Mutating a nanobody against a Streptomyces DUF4406 protein

The target is a DUF4406 domain-containing protein from Streptomyces.

Target sequence: MILVAGPYRSGTGDDPHKLEANVRAMNQTALVLFRAGHLPVTGEALALPLLETAGSTQPGDPLFHEIFHPVAEQLLTRCDAVLRIGGPSEGADQMVARARAQGKCVYTSLTDVPAAR

Starting nanobody, numbered sequentially along its chain: EVQVVESGGGLVQPGGSLRLSCAASGFTSSNIKMLTAWYRQAPGNQHERVAIIWFDGRTDYRDSVKGRFTISRDNAKNTGYLQMNSLKSEDTAVYYCATTLVNEGPDYSVNQYWGQGTQVTVSS

Predicted structure:
Amino acid sequence: MILVAGPYRSGTGDDPHKLEANVRAMNQTALVLFRAGHLPVTGEALALPLLETAGSTQPGDPLFHEIFHPVAEQLLTRCDAVLRIGGPSEGADQMVARARAQGKCVYTSLTDVPAAR
Amino acid sequence: EVQVVESGGGLVQPGGSLRLSCAASGFTSSNIKMLTAWYRQAPGNQHERVAIIWFDGRTDYRDSVKGRFTISRDNAKNTGYLQMNSLKSEDTAVYYCATTLVNEGPDYSVNQYWGQGTQVTVSS
């Protein structure tokens, strides 16, 4: 299972169009991994529906910290690897650092990820 | 804007050969990596992946075409090819090129583009 980690809020000013573009880039990356025989995941794919259900109205609100960060960390512990994509992001870099501390594989380029059997 | 253009379909007798081409153009970035896949759909059937060539040049084929079809890519021309030899009637379908473009520059993006489809008919 490969976690795709990239910018979500970083560099966006919380502009909804930029947030959507970041999610789209992660999902498009995940689709390539899936077609290569991997099980891709993103923290956003699990956490954002939970945030909406809990009544979160803005990125970075208290529910965001209560739900999003713990979901992303729990998800990482179940992954075999992390693929770091996109431009500057402190959150994505922290996720990579945690992955390395847990002995997980880290990829920094989608094109370097080998196809699964 | 990005364009994907297929060509090379047609009518052929059993045992014949065709070469499909999938030309991609309209890139605005020089740091693009390309993945090419060919799909086909016969009437009444679902789409099926026939062949794929990965970013590093490794290939994979559907079992029913292995040994008869060869996928390749010319990176200088941004064009993928499907060489189809020893064609059988069951190869009759509309063939679609799917091109995935990965920009790993500062404005990271992954986008997939489909051609319009080209008809391949294998008949006596």

Every structure and binding effect here comes from computation rather than measurement.

The nanobody's Glu104 hydrogen-bonds to target Ser109 and the Leu110 backbone, while its Tyr108 rests against target Ala25, Ile85 and Gly86 and hydrogen-bonds to Thr29. Which direction does binding move with p.Glu104Gln and p.Tyr108Phe? Sharply downward, in the prediction. No reliable binding pose emerges, perhaps because removing a charge and a hydroxyl weakens two polar anchors together. The starting design remains the parent, the best so far and the basis for new variants.

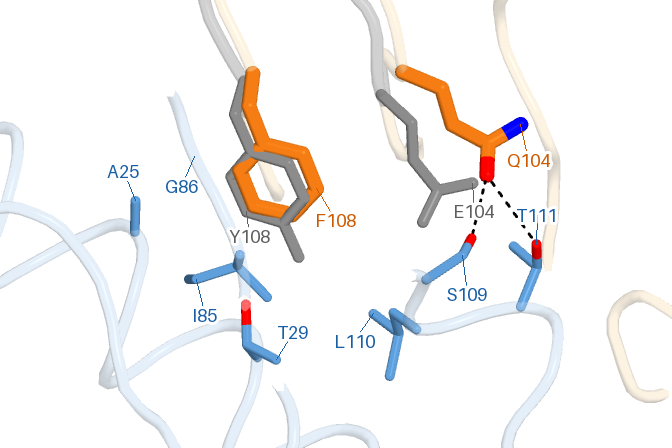
Mutations p.Glu104Gln and p.Tyr108Phe, with old side chains gray, new ones orange, and target residues including Thr29 and Ser109 blue. The close-ups each come from a single predicted structure, whose polar contacts are dashed; the discussion ignores those that don't recur across predictions.

In the binder's CDR3 loop, Thr100 grazes target Val32, and Val110 leans on target Gln28. Would p.Thr100Met with p.Val110Asn help or hurt? Hurt, and badly, according to the model, which finds no convincing complex. Polar asparagine may be a poor substitute for valine's compact hydrocarbon, though the longer methionine could also be responsible.

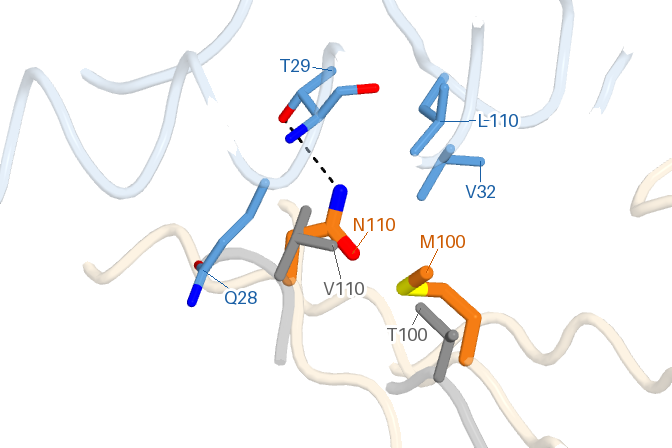
Mutations p.Thr100Met and p.Val110Asn with target Gln28, Thr29 and Val32.

Binder Val102 touches target Leu110, and binder Gln112 hydrogen-bonds to target Arg35. What do p.Val102Leu and p.Gln112Glu do to the interaction? They are predicted to tighten it, and this variant becomes the parent. Leu102 keeps the Leu110 contact, while Glu112 forms a salt bridge with Arg35. Binder Tyr39 gains a hydrogen bond to that arginine, and binder Phe55 now reaches Leu110. Pairing opposite charges plausibly helps, although the larger leucine may contribute too.

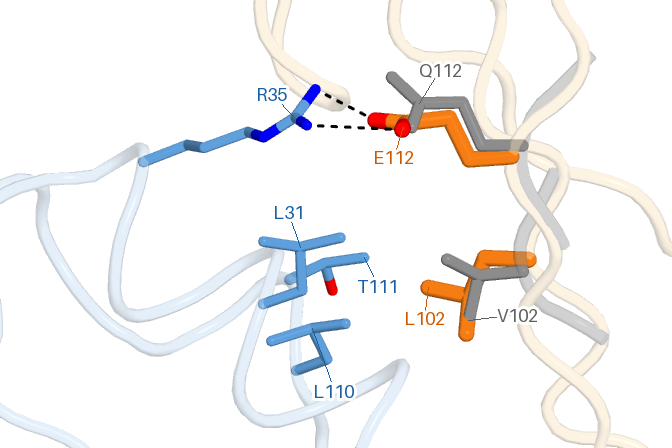
Mutations p.Val102Leu and p.Gln112Glu with target Arg35 and Leu110.

Trp54, in the binder's CDR2, lies against target Arg35 and Ala36, while binder Tyr108 bonds to target Thr29. If p.Trp54Tyr and p.Tyr108Leu were made, would binding suffer? Yes, predicted binding would suffer greatly. The variant cannot be placed with confidence. Both side chains shrink, and leucine's cannot hydrogen-bond, so lost packing and a lost anchor are likely causes.

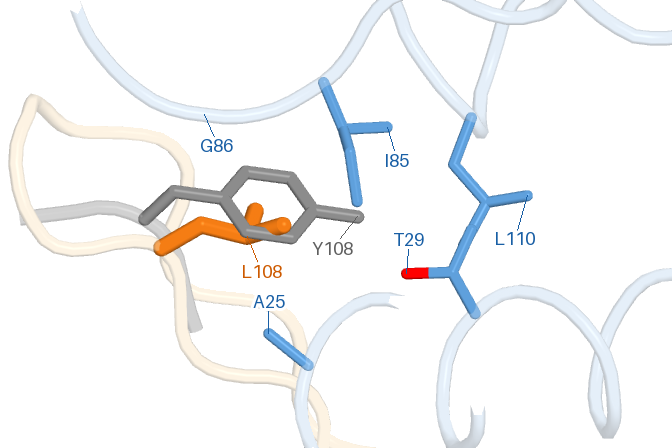
Mutation p.Tyr108Leu with target Ala25, Thr29, Ile85 and Gly86.

The parent's Val110 sits against target Gln28 and Thr29, and its Glu112 pairs with target Arg35. Is p.Val110Thr plus p.Glu112Thr an upgrade? No, a predicted downgrade. Thr110 hydrogen-bonds to Thr29, but Thr112 only brushes the target, and binder Tyr39 loses its bond to Arg35. Packing elsewhere shows both gains and losses. The new hydrogen bond probably cannot repay the missing salt bridge.

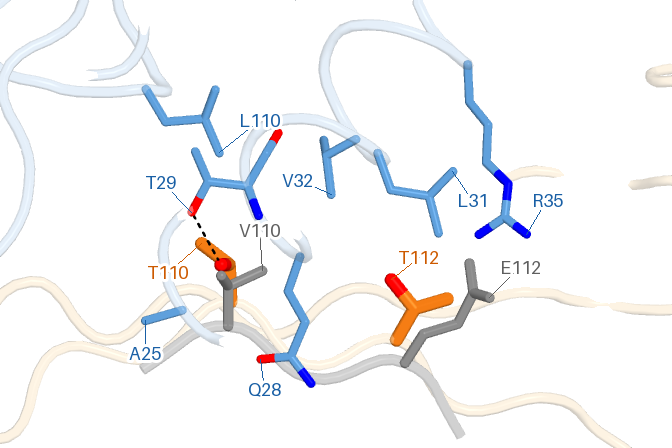
Mutations p.Val110Thr and p.Glu112Thr with target Gln28, Thr29 and Arg35.

Binder Lys33 touches target Thr111, binder Arg58 skims target Val113 to Ala115, and binder Tyr108 and Val110 meet the target helix carrying Thr29. True or false: a variant with p.Lys33Asn, p.Arg58Lys, p.Tyr108Arg and p.Val110Gly binds less tightly than the parent. True, it is predicted to bind far less tightly, with no dependable pose. Arginine may fit poorly on tyrosine's largely nonpolar patch, and glycine has no side chain to pack.

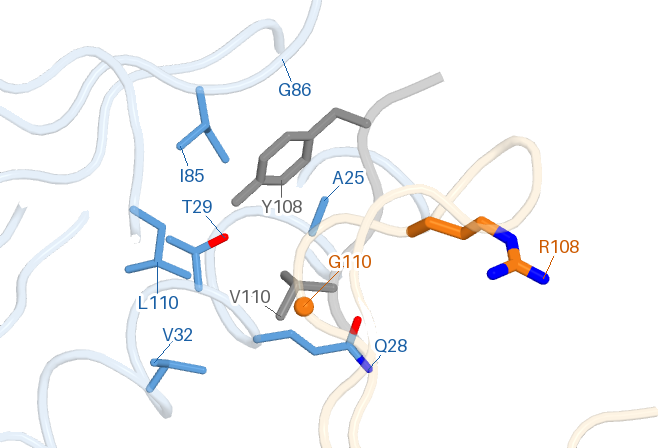
Mutations p.Tyr108Arg and p.Val110Gly, laid onto the parent's pose, with target Ala25, Gln28 and Thr29.

Binder Arg58 makes only glancing contact, binder Leu102 and Glu104 engage target Leu110, and binder Tyr108 covers target Ile85 and Gly86. Which way does binding move with p.Arg58Tyr, p.Leu102Ile, p.Glu104Asp and p.Tyr108Arg? Steeply downward, the calculation says, leaving the pose uncertain. Arginine at 108 is again a suspect, and the shorter aspartate may not reach glutamate's hydrogen-bond partners.

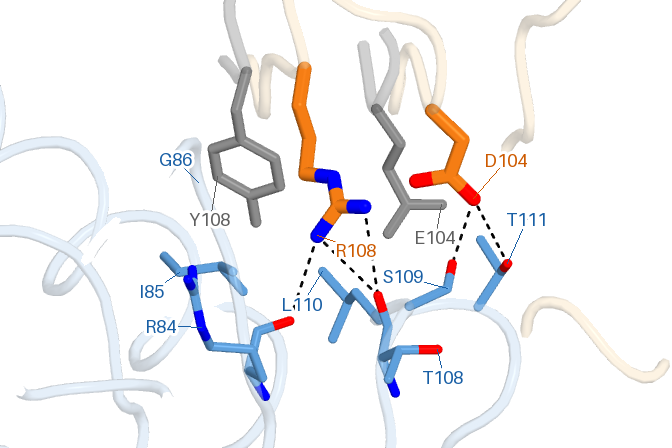
Mutations p.Glu104Asp and p.Tyr108Arg with target Ile85, Ser109 and Leu110.

The binder's Thr36, Asp60 and Asp107 have no lasting target contacts, and its Arg58 just reaches the stretch around target Pro114. Would p.Thr36Met, p.Arg58Lys, p.Asp60Asn and p.Asp107Gly help or hurt? They help in the prediction, and all four pass into the new parent. Only Asn60 makes steady contact, with target Arg117. Binder Trp54 adds packing on target Ala115 and a bond to the Arg117 backbone.

There are apparent costs: binder Arg49 sits near the similarly charged Arg117, binder Tyr39 loses its bond to target Arg35, and binder Phe55 leaves target Val32. A better hold on the target's tail may outweigh these, but no single mutation can take the credit.

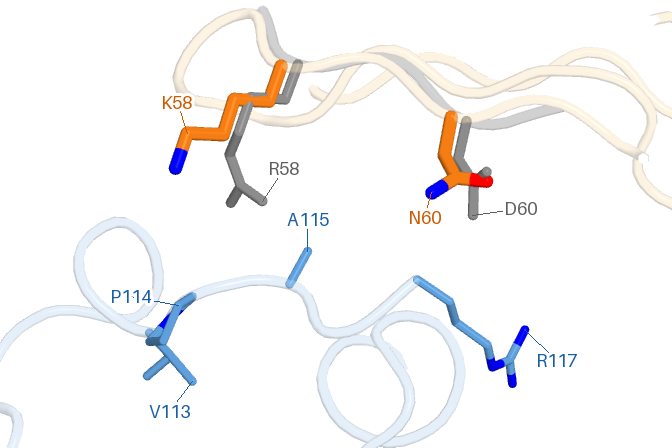
Mutations p.Arg58Lys and p.Asp60Asn with target Pro114, Ala115 and Arg117.

Binder Lys33 and Phe55 both touch target Thr111, while binder Val110 and Glu112 engage target Gln28 and Arg35, respectively. What do p.Lys33Thr, p.Phe55Glu, p.Val110Thr and p.Glu112Pro do to the interaction? They loosen it drastically in the model, and no credible pose remains. Trading an aromatic ring for a charge while removing the salt bridge is probably too costly, and proline could also distort the loop.

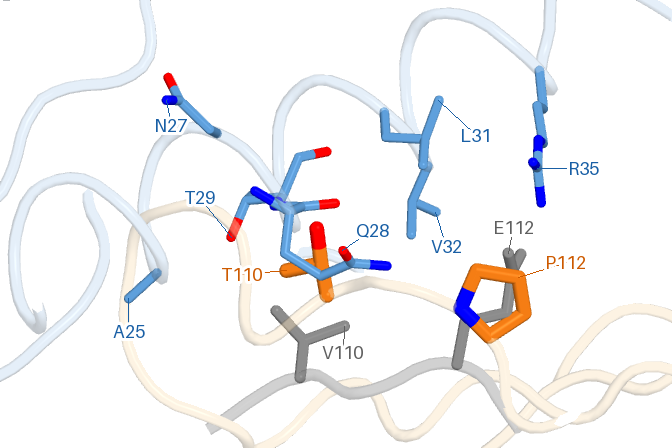
Mutations p.Val110Thr and p.Glu112Pro, laid onto the parent's pose, with target Gln28, Thr29 and Arg35.

Binder Trp54 and Asn60 contact target Arg117, binder Phe55 covers target Leu110 and Thr111, and binder Tyr108 bonds to target Thr29. Would binding suffer with p.Trp54Arg, p.Phe55Gln, p.Asn60Asp and p.Tyr108Asn? Yes, it is expected to suffer severely. The model settles on no clear arrangement, likely because three broad aromatic surfaces give way to polar groups.

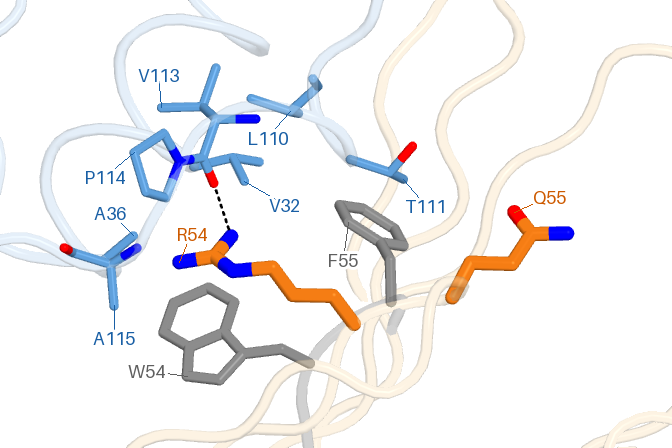
Mutations p.Trp54Arg and p.Phe55Gln with target Ala36, Leu110 and Thr111.

The parent's Tyr108 hydroxyl bonds to target Thr29, and its Glu112 carboxylate pairs with target Arg35. Is p.Tyr108Phe with p.Glu112Leu an upgrade? No, a major computed downgrade. Phe108 retains the packing on target Ala25, Ile85 and Gly86 but loses the hydrogen bond, and Leu112 hardly meets Arg35. Hydrophobic contact alone seems unable to replace this pair of polar interactions.

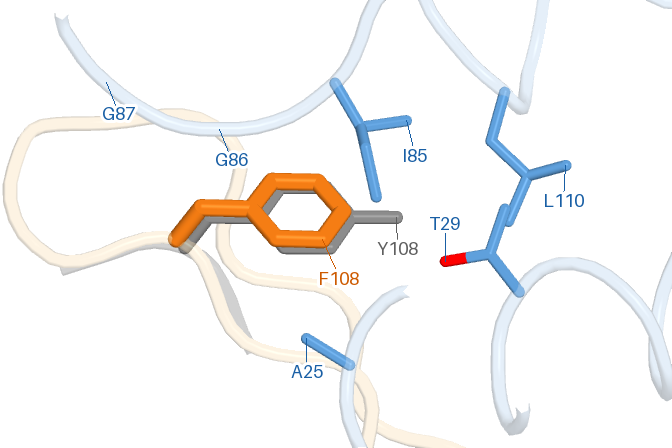
Mutation p.Tyr108Phe with target Ala25, Thr29, Ile85 and Gly86.

Binder Leu35, in CDR1, and Thr100, in CDR3, each graze target Val32. True or false: the variant with p.Leu35Val and p.Thr100Ile binds less tightly than the parent. False; it is predicted to bind more tightly, and it becomes the parent. Val35 has no steady contact, but Ile100 settles against Val32. Binder Tyr39 regains its bond to target Arg35, and binder Glu112 now packs against that arginine too. Isoleucine plausibly suits a nonpolar neighbor better than threonine does, although the two mutations are not tested separately.

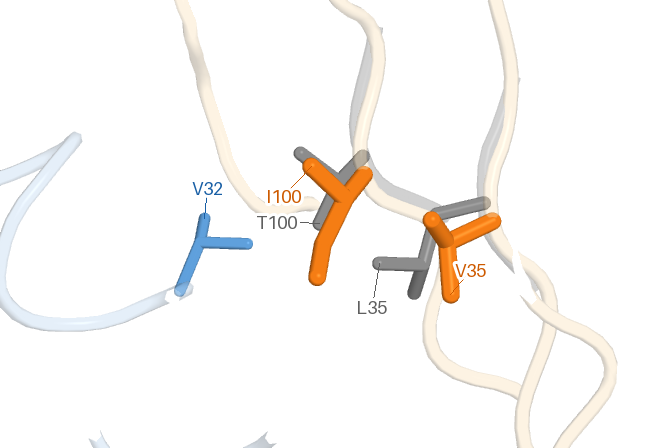
Mutations p.Leu35Val and p.Thr100Ile with target Val32.

The binder's Phe55, Asn60, Tyr108 and Glu112 have partners that include target Leu110, Arg117, Thr29 and Arg35, respectively. Where does binding go with p.Phe55Ile, p.Asn60Leu, p.Tyr108Asn and p.Glu112Asp? Far downward, by prediction, with no trustworthy pose. Losing two rings probably strips away packing, and aspartate keeps the charge but may be too short for the salt bridge.

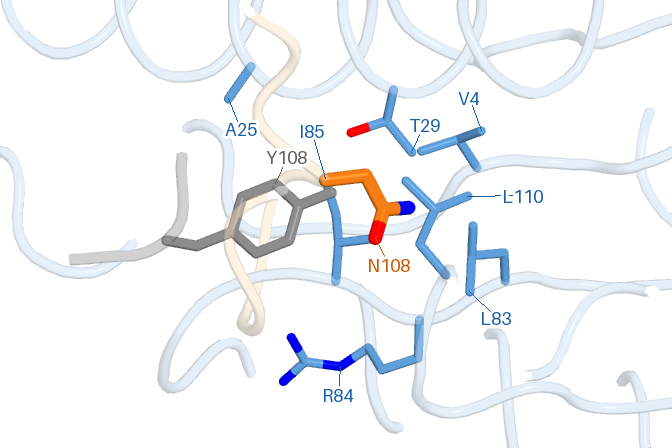
Mutation p.Tyr108Asn, laid onto the parent's pose, with target Ala25, Thr29 and Ile85.

Binder Asn60 rests on target Arg117, and binder Tyr108 still bonds to target Thr29. Would p.Asn60Gln and p.Tyr108Phe help or hurt? Hurt, by a large predicted margin. Gln60 keeps its contact and adds a bond to the Arg117 backbone, but binder Arg49 and Trp54 lose theirs, and Trp54 stops packing there. Phe108 keeps its packing without the Thr29 bond. The missing hydroxyl, common to every phenylalanine variant at this position, is a likely cause, though the rearranged tail contacts may also matter.

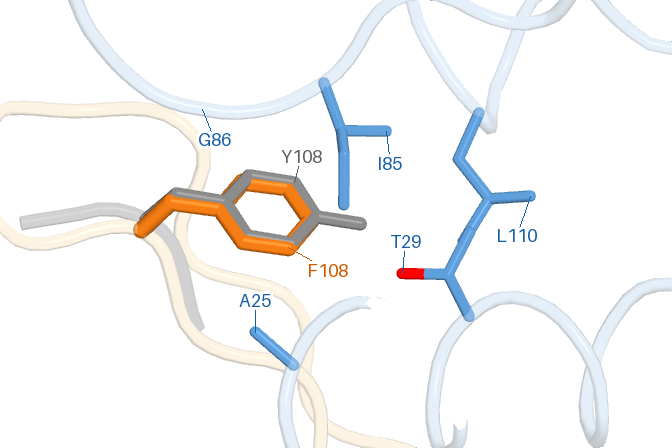
Mutation p.Tyr108Phe with target Ala25, Thr29, Ile85 and Gly86.

Binder Phe55 lies on target Leu110 and Thr111, and binder Val110 on target Gln28 and Thr29. What do p.Phe55Trp and p.Val110Gln do to the interaction? They greatly loosen the modelled interaction, so the parent stays. There is no reliable pose to explain why, but both replacements are larger and may crowd their sites.

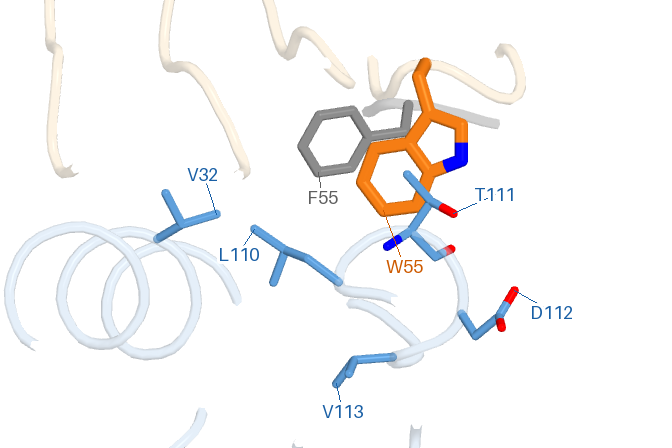
Mutation p.Phe55Trp, laid onto the parent's pose, with target Val32, Leu110 and Thr111.

The best design overall carries p.Leu35Val, p.Thr36Met, p.Arg58Lys, p.Asp60Asn, p.Thr100Ile, p.Val102Leu, p.Asp107Gly and p.Gln112Glu. It is predicted to bind far better than the starting nanobody, through a confidently modelled interface.

Its sequence: EVQVVESGGGLVQPGGSLRLSCAASGFTSSNIKMVMAWYRQAPGNQHERVAIIWFDGKTNYRDSVKGRFTISRDNAKNTGYLQMNSLKSEDTAVYYCATILLNEGPGYSVNEYWGQGTQVTVSS

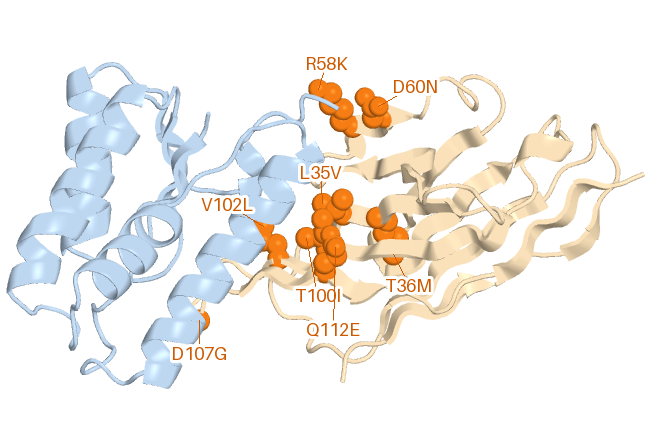
The final complex, with the target pale blue, the binder pale orange and side chains that differ from the start as orange spheres.

Along the target helix from Ala25 to Ala36, the predictions favor a binder that combines packing with polar anchors. That means Tyr108 with its hydroxyl on target Thr29, a compact Val110 beside target Gln28, a nonpolar Ile100 on target Val32, and Glu112 paired with target Arg35, supported by the framework's Tyr39 and Arg49.

Around target Ser109 to Thr111, they favor the binder's hydrophobic Phe55 and Leu102, with its Glu104 supplying hydrogen bonds. At the target's tail, binder Trp54 provides a broad ring that also touches the helix, binder Asn60 rests on target Arg117, and binder Lys58 bonds to the backbone of target Ala115.

The predictions argue most consistently against replacing binder Tyr108, even with phenylalanine. Variants that replace its Trp54, Phe55, Glu104, Val110 or Glu112 also all fare worse. Because these mutations always come with others, each warning is an inference, but the favored course is to keep those aromatic surfaces and polar anchors and seek gains at positions that make little contact.